# Reviewing a nanobody against a YkgJ family protein

The site on this YkgJ family cysteine cluster protein from Aminithiophilus ramosus poses a mixed chemical problem. Leucines, tryptophans and prolines lie among an arginine, a glutamine and exposed backbone groups, so a binder has to cover greasy surface without stranding polar atoms away from water. The structures and binding outcomes here are all computed, and none has been tested at the bench.

Target sequence: MDGPKSDKPWWWTGLKFECLGCGRCCRGEPGAIWFTEEEERMLAARIASNLEEFRRRYVTGRYGRPSIVEKANGECRLLDGATGRCTVYGLRPLQCRLFPFWPSLLASPRAWMEESRRCPGMNQGKEHSGEEIAALL

Starting nanobody (VHH): QVQLVETGGGLVQAGGSLRLSCATSGFISRIDLVGWYRQAPGKERELVASILGRDGTYYADSVKGRFTISRDNAKNTISLEMNSLKPDDTAVYYCNIMSFGRYGDDNWGQGTQVTVSS

The two are predicted to dock like this:
């Protein structure tokens, strides 16, 4: 008798992704971009004079915890809307660095497929094995 | 869906200590926000302490130095150690896990009452 087939996630055979720099993941409905103290320190050192200025200019509350603020048009404050590139790409908070390998997008093939309509880098580029994806989570 | 069960509340005198515990039923990812919130009568629910991922802790100013949040992934528990309790800490305390990318889809349990008498 075979063991249960469902103890491996649907993505165990791997998924393809390569960021194409389109900026679409930084647009749309406002959410939360939380960060750790170390990430805050690194961002502040890059784009502000000090931590207080960074918090004043770039930070808002989301569910009681500091998050990167949006522009008036709803885009992430750190997105360069003209180029579609994150102005701090190499210092992105962990959640942005892990996109598209989020629990919510990995929850079902449908969730992945719907996001791939917005993100042209999904389903192309580097193959990420199931083991690699699991380690990111 | 993750089940959340809070325990450890009770009545304590000012200056006392309590340890709250939250049993969780599922995996908590590196980008999930886990936290303790509280709500006093007539007030809005507020964040007390949180962990982003495995070790990114955050505390409300009103509890810094007095409260410690911790997470034990082997036991699937989230704990809040509360020391030097004050009457203003009286509230129902809730644990919560927010998964990034699922805005507005969060679960709240029944909570556990903490009452600090003077």
């Amino acid at each position: 008798m075979d063991g249960p087939k469902s103890d491996k996630p649907w993505w165990w055979t791997g998924l393809k992704f390569e960021c194409l720099g389109c900026g679409r993941c930084c647009r749309g409905e406002p959410g939360a971009i939380w960060f750790t103290e170390e990430e805050e320190r690194m961002l502040a050192a890059r784009i502000a004079s000090n931590l207080e200025e960074f918090r004043r200019r770039y930070v808002t509350g989301r569910y009681g915890r500091p998050s990167i603020v949006e522009k008036a048009n709803g885009e992430c404050r750190l997105l360069d809307g003209a180029t579609g590139r994150c102005t701090v790409y190499g210092l992105r908070p962990l959640q942005c660095r892990l996109f598209p390998f989020w629990p919510s997008l990995l929850a079902s093939p449908r969730a992945w497929m719907e996001e791939s309509r917005r993100c042209p880098g999904m389903n192309q580029g580097k193959e990420h094995s199931g083991e690699e994806i699991a380690a990111l989570l | 869906q993750v089940q959340l069960v809070e325990t450890g509340g009770g009545l304590v005198q000012a200056g006392g200590s309590l340890r709250l515990s939250c049993a969780t039923s599922g995996f908590i990812s590196r980008i999930d926000l886990v936290g303790w919130y509280r709500q006093a009568p007539g007030k809005e629910r507020e964040l007390v302490a949180s962990i982003l991922g495995r070790d990114g802790t955050y505390y409300a100013d009103s509890v810094k130095g007095r409260f410690t949040i911790s997470r034990d992934n082997a036991k699937n528990t989230i704990s809040l150690e509360m020391n030097s309790l004050k009457p203003d800490d009286t509230a129902v305390y809730y644990c919560n896990i927010m998964s990034f990318g699922r805005y507005g889809d969060d679960n709240w349990g029944q909570g556990t009452q903490v009452t600090v008498s003077s």

Numbering runs sequentially along each chain and follows no antibody scheme. Each mutant is made from the baseline, meaning the best design so far, and is compared with it.

## Gly56Gln

Binder Gly56, in CDR2, hydrogen-bonds through its backbone to target Arg65. Set side by side, the Gly56Gln mutant and the baseline are predicted to bind about equally.

The glutamine reaches target Thr36 and Glu37 and bonds to the Glu37 backbone. However, binder positions 50, 52 and 56 lose their links to Arg65, and binder Tyr58 leaves target Pro66. Gains and losses plausibly cancel, and glycine stays.

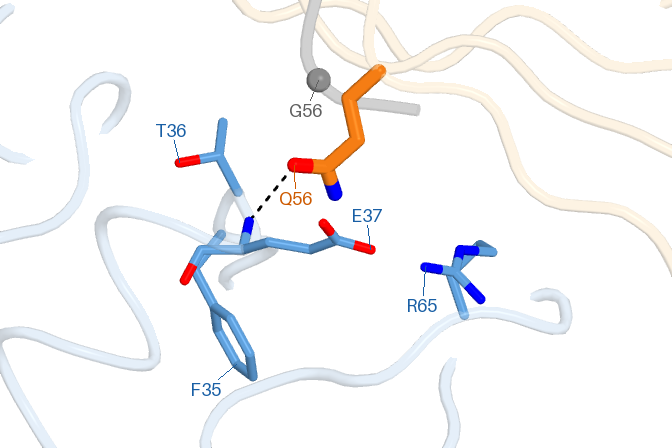
Gly56Gln, with the old residue in gray, the new one in orange, and target Phe35, Thr36, Glu37 and Arg65 in blue. The close-ups each come from a single predicted structure, whose polar contacts are dashed; the text counts only contacts that most of the models share.

## Tyr58His

Tyr58, also in CDR2, rests against target Arg65 and Pro66. Assessed for binding to the target, Tyr58His is computed to hold about as strongly as the baseline.

Histidine keeps the Arg65 contact and gives up Pro66, which suggests that the proline contributes little. Tyrosine is retained.

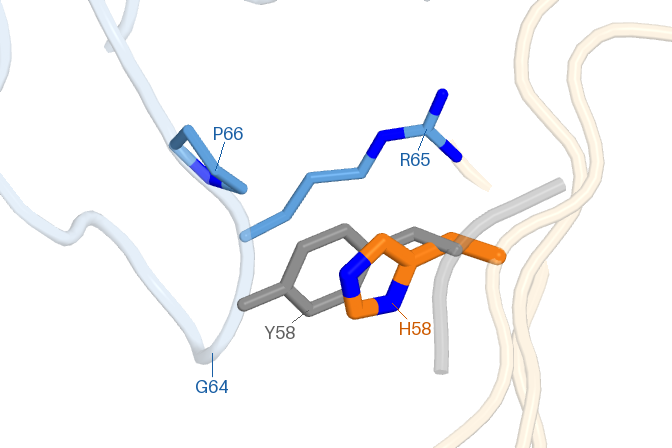
Tyr58His beside target Gly64, Arg65 and Pro66.

## Met98Leu

In CDR3, Met98 lies against target Trp34 and Tyr63. For this binder, Met98Leu is predicted to be roughly neutral.

Leucine meets both aromatic residues, so either hydrophobic side chain seems adequate. Binder Arg102 loses contact with target Ser104 at no evident cost, and the baseline is unchanged.

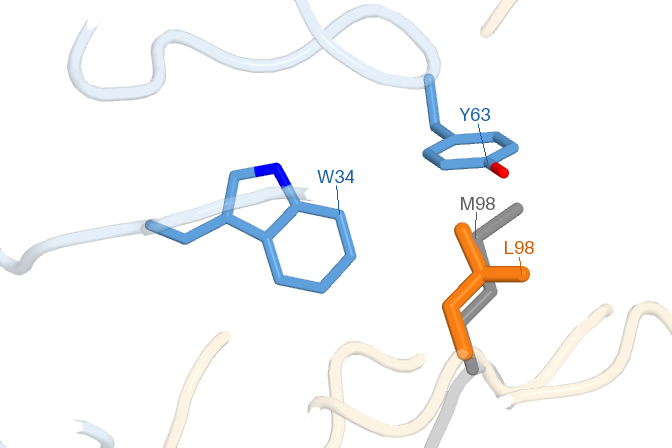
Met98Leu with target Trp34 and Tyr63.

## Ile31Asp

Ile31 of CDR1 sits among target Leu94, Gln95, Trp102 and Pro103. With Ile31Asp, binding is expected to deteriorate sharply.

The mutant cannot be placed reliably on the target, so its contacts are unknown. A likely cause is the cost of stripping water from a carboxylate in a largely nonpolar pocket. Isoleucine stays.

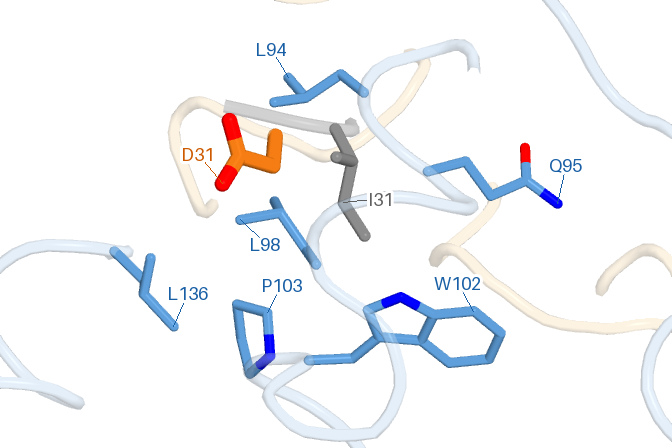
Ile31Asp among target Leu94, Gln95, Leu98, Trp102, Pro103 and Leu136.

## Gly101Ser

Gly101 of CDR3 only grazes target Trp102 and Ser104. Against the target, Gly101Ser is predicted to perform worse than the baseline.

No dependable bound arrangement emerges, so contacts cannot explain the loss. The loop may need a backbone shape that glycine adopts easily, or may lack room for a side chain. Glycine is kept.

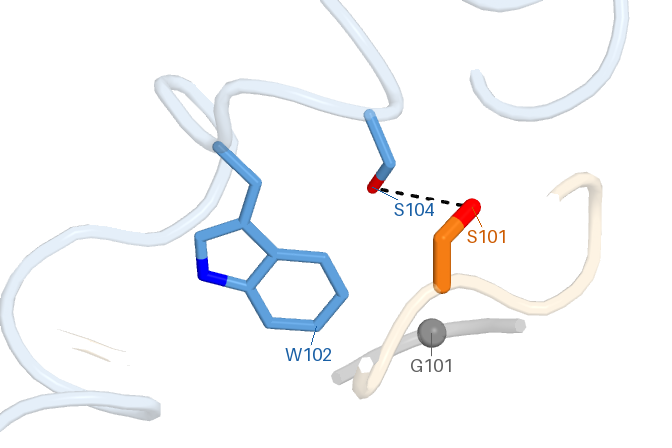
Gly101Ser near target Trp102 and Ser104.

## Phe100Leu

Phe100 of CDR3 contacts target Ala32, Gln95 and Trp102, and its backbone hydrogen-bonds to target Ser104. In terms of predicted binding, Phe100Leu is an improvement over the baseline.

Leucine drops the Ala32 contact and preserves the rest. The contacts alone do not explain the gain, though a smaller aliphatic group may settle against Trp102 more easily than a phenyl ring. This mutant becomes the baseline.

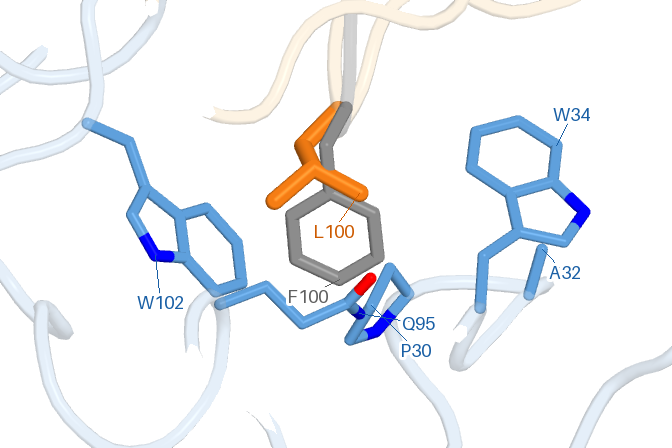
Phe100Leu with target Pro30, Ala32, Trp34, Gln95 and Trp102.

## Ile31Tyr

This replacement puts an aromatic ring where binder Ile31 meets target Leu94, Gln95, Trp102 and Pro103. Compared with the baseline, the Ile31Tyr mutant is modelled to bind far more weakly.

Tyrosine touches target Leu94, Leu98 and Leu136 but abandons Gln95, Trp102 and Pro103. Binder Arg30, Leu47 and Ser50 also lose contacts. The ring is probably too large for the pocket and displaces the binder, and it is not adopted.

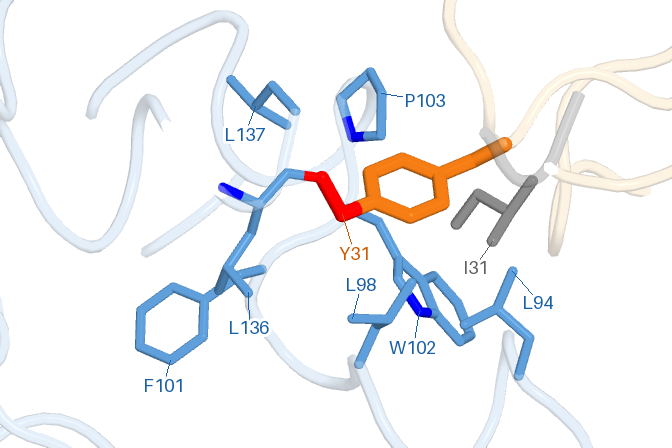
Ile31Tyr among target Leu94, Leu98, Trp102, Pro103 and Leu136.

## Leu100Pro

Binder Leu100 lies against target Gln95 and Trp102, with its backbone bonded to target Ser104. When binding is computed for Leu100Pro, the mutant holds more strongly than the baseline.

Proline preserves all these interactions. Elsewhere, binder Ile31 gains target Leu98, while framework Tyr37 loses its hydrogen bond to the backbone of target Tyr63. The compact ring may stiffen CDR3 in a suitable shape and let CDR1 seat more fully. Pro100 is carried forward in the new baseline.

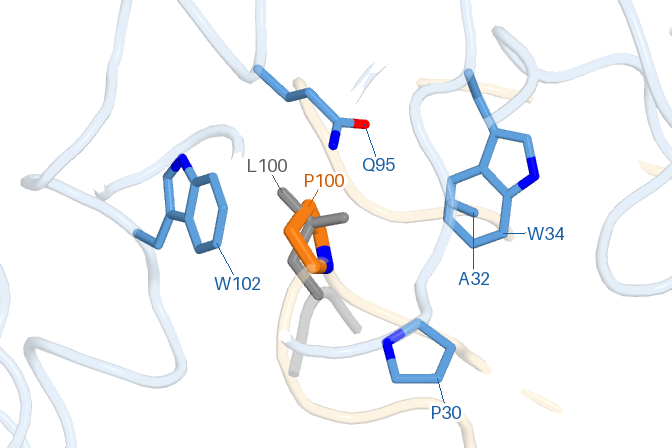
Leu100Pro with target Pro30, Ala32, Trp34, Gln95 and Trp102.

## Thr57Glu

Thr57 of CDR2 makes only glancing contact with target Arg65. For this binder, Thr57Glu has essentially no predicted effect on binding.

Glutamate remains just as peripheral and forms no salt bridge. An opposite charge near Arg65 apparently offers little without the geometry to pair with it. Threonine stays.

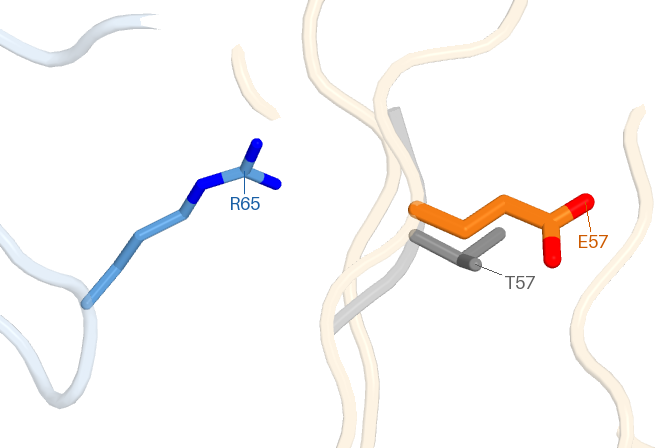
Thr57Glu near target Arg65.

## Leu52Trp

Leu52 of CDR2 nestles against target Trp34, Phe35 and Arg65. For the Leu52Trp mutant, binding is expected to deteriorate.

Tryptophan keeps Trp34 and Phe35 but exchanges Arg65 for target Thr36. Binder Leu47 and Ser50 also lose Arg65, and binder Arg30 no longer lies against target Leu137. The bulky indole may push neighboring parts of the interface out of register, and leucine is retained.

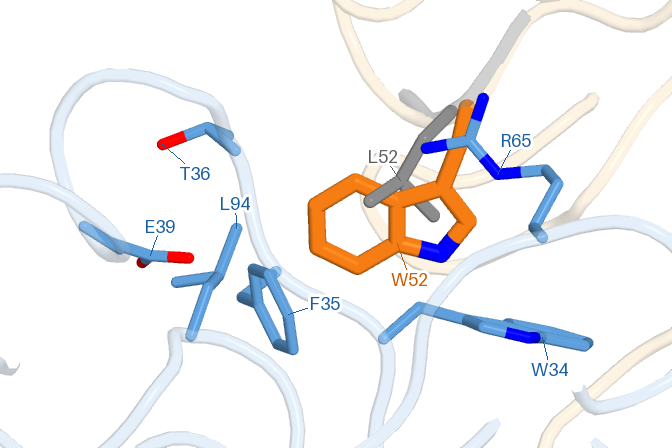
Leu52Trp beside target Trp34, Phe35, Thr36 and Arg65.

## Ile31Met

In the current baseline, binder Ile31 touches target Leu94, Gln95, Leu98, Trp102 and Pro103. Against the target, Ile31Met is computed to perform worse than the baseline.

Methionine keeps all of these but Pro103, and binder Leu52 slips off target Arg65. Hydrophobicity alone seems insufficient, since a flexible, unbranched chain probably fits the pocket less well. Isoleucine remains.

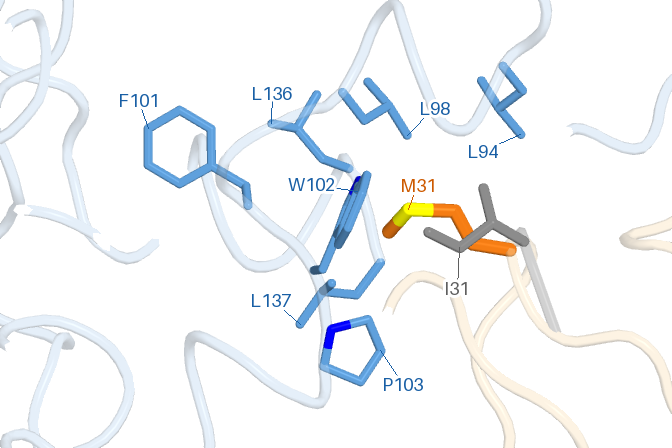
Ile31Met among target Leu94, Leu98, Trp102 and Pro103.

## Leu52Met

Here methionine takes the place of binder Leu52 against target Trp34, Phe35 and Arg65. In terms of predicted binding, Leu52Met is a step backward from the baseline.

The aromatic contacts survive, but Arg65 is lost, as it is with tryptophan. Both results suggest that leucine's short, branched shape suits this spot, and it is kept.

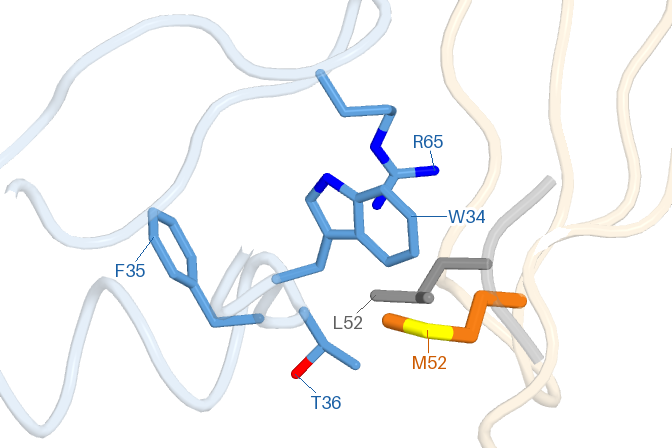
Leu52Met beside target Trp34, Phe35, Thr36 and Arg65.

## Arg30Tyr

Arg30 of CDR1 lies along target Leu94 and Leu137 and hydrogen-bonds to the backbone of target Leu136. In this baseline it also shares a backbone-to-backbone bond with Leu137. Next to the baseline, the Arg30Tyr mutant is predicted to bind far more weakly.

Tyrosine retains only the packing against Leu137. Binder Leu52 and Tyr58 lose contacts too, although binder Tyr37 regains its bond to target Tyr63. Arginine probably works by combining a long aliphatic stem with a tip that donates hydrogen bonds, which a rigid phenol cannot reproduce. Arginine stays.

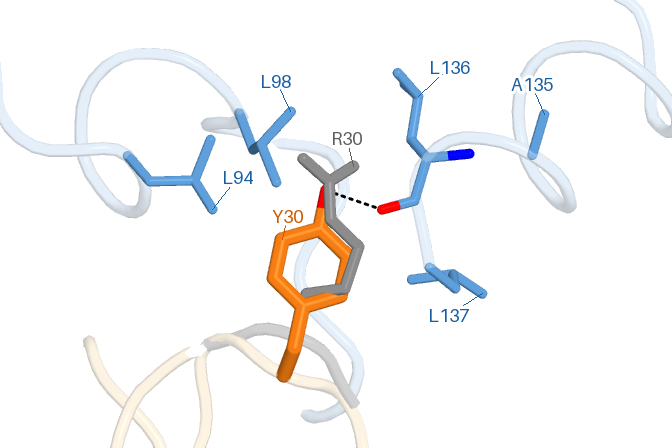
Arg30Tyr with target Leu94, Leu98, Ala135, Leu136 and Leu137.

## Leu33Trp

Leu33 of CDR1 contacts target Trp34 and Arg65. Assessed for binding, Leu33Trp is modelled to hold much less strongly than the baseline.

Tryptophan touches the same residues, but binder Leu47, Ser50 and Gly56 all lose their interactions with Arg65. Because Gly56Gln sheds similar contacts without a net penalty, crowding by the indole probably contributes as well. The replacement is dropped.

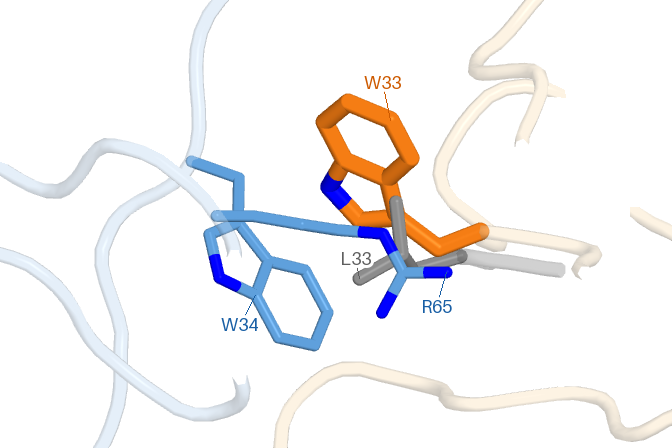
Leu33Trp with target Trp34 and Arg65.

## Arg102Ser

Binder Arg102, in CDR3, leans on target Ser104. For this binder, Arg102Ser is computed to be about neutral.

Serine scarcely reaches Ser104, so this contact seems dispensable, as Met98Leu also suggests. The baseline keeps arginine.

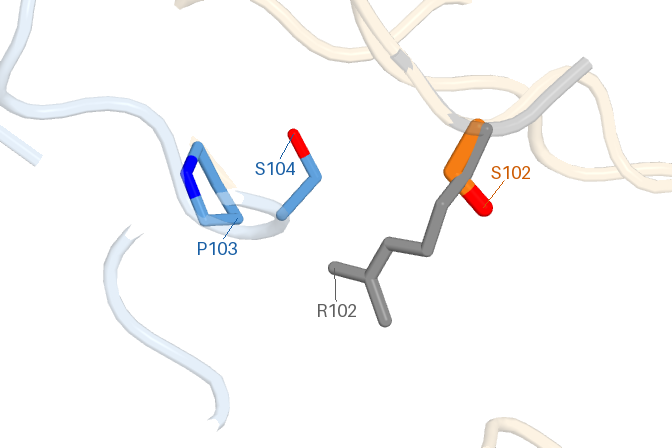
Arg102Ser near target Pro103 and Ser104.

## Ser29Asp

Ser29 of CDR1 sits against target Pro103. For the Ser29Asp mutant, binding is expected to deteriorate greatly.

Aspartate still touches Pro103, and binder Tyr37 recovers its bond to target Tyr63. However, target Leu137 loses its packing with binder Phe27 and its backbone bond with binder Arg30, and binder Ser50 releases target Arg65. The charge may be poorly solvated here, or repelled by the end of the modelled target chain at Leu137. Serine is retained.

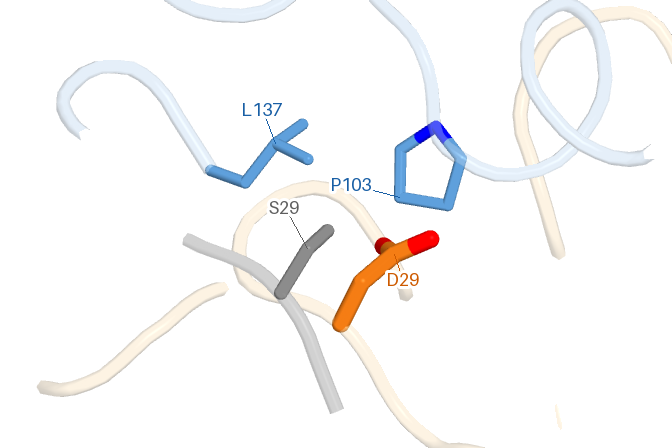
Ser29Asp with target Pro103 and Leu137.

## Ile51Glu

Ile51 of CDR2 only brushes target Arg65. Against the target, Ile51Glu is predicted to perform worse than the baseline.

Glutamate engages Arg65 no more closely. Binder Asp55 gains target Thr36, while binder Leu52 loses Arg65 and binder Tyr58 loses target Pro66. This isoleucine usually faces a nanobody's core, so a charge may distort CDR2 from within. The replacement is not kept.

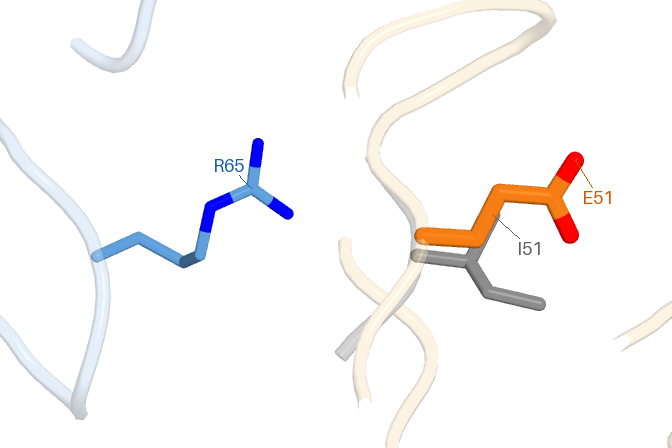
Ile51Glu near target Arg65.

## The resulting design: Phe100Pro

The best design differs from the start only by Phe100Pro, reached by way of leucine. It is predicted to bind far better than the starting nanobody, with moderate confidence in the modelled interface. Binder Tyr103, which initially touches only target Gly31, now also meets Ala32, Trp34 and Tyr63 and bonds to the Ala32 backbone, so part of the gain may come from a reseated CDR3.

Final sequence: QVQLVETGGGLVQAGGSLRLSCATSGFISRIDLVGWYRQAPGKERELVASILGRDGTYYADSVKGRFTISRDNAKNTISLEMNSLKPDDTAVYYCNIMSPGRYGDDNWGQGTQVTVSS

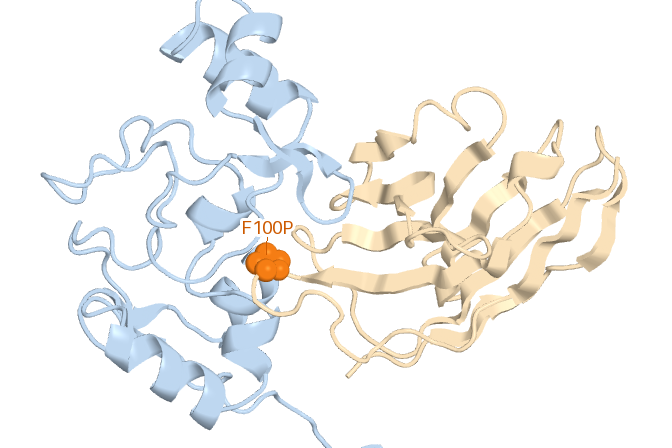
The whole final complex, with the target in pale blue, the binder in pale orange and the Phe100Pro side chain as orange spheres.

## What this target wants from a binder

The predictions favor an interface anchored by CDR1. Binder position 31 needs a compact, branched hydrophobe for the pocket around target Leu94, Leu98, Trp102 and Pro103, with isoleucine the best of those tried. Beside it, arginine at 30 bonds to the target backbone at Leu136 and Leu137, and position 29 does better small and uncharged. Leucines at binder positions 33 and 52 suit the surface around target Trp34 and Arg65. In CDR3, the predictions prefer proline to leucine and leucine to phenylalanine at 100, with glycine at 101.

Binder positions 56, 57, 58, 98 and 102 each tolerate the one replacement tried, without predicted gain. The changes to avoid are large aromatics at 30, 31, 33 and 52, methionine at 31 and 52, serine at 101, and carboxylates at 29, 31 and 51. Overall, the predictions favor a close fit of shape over added bulk or negative charge.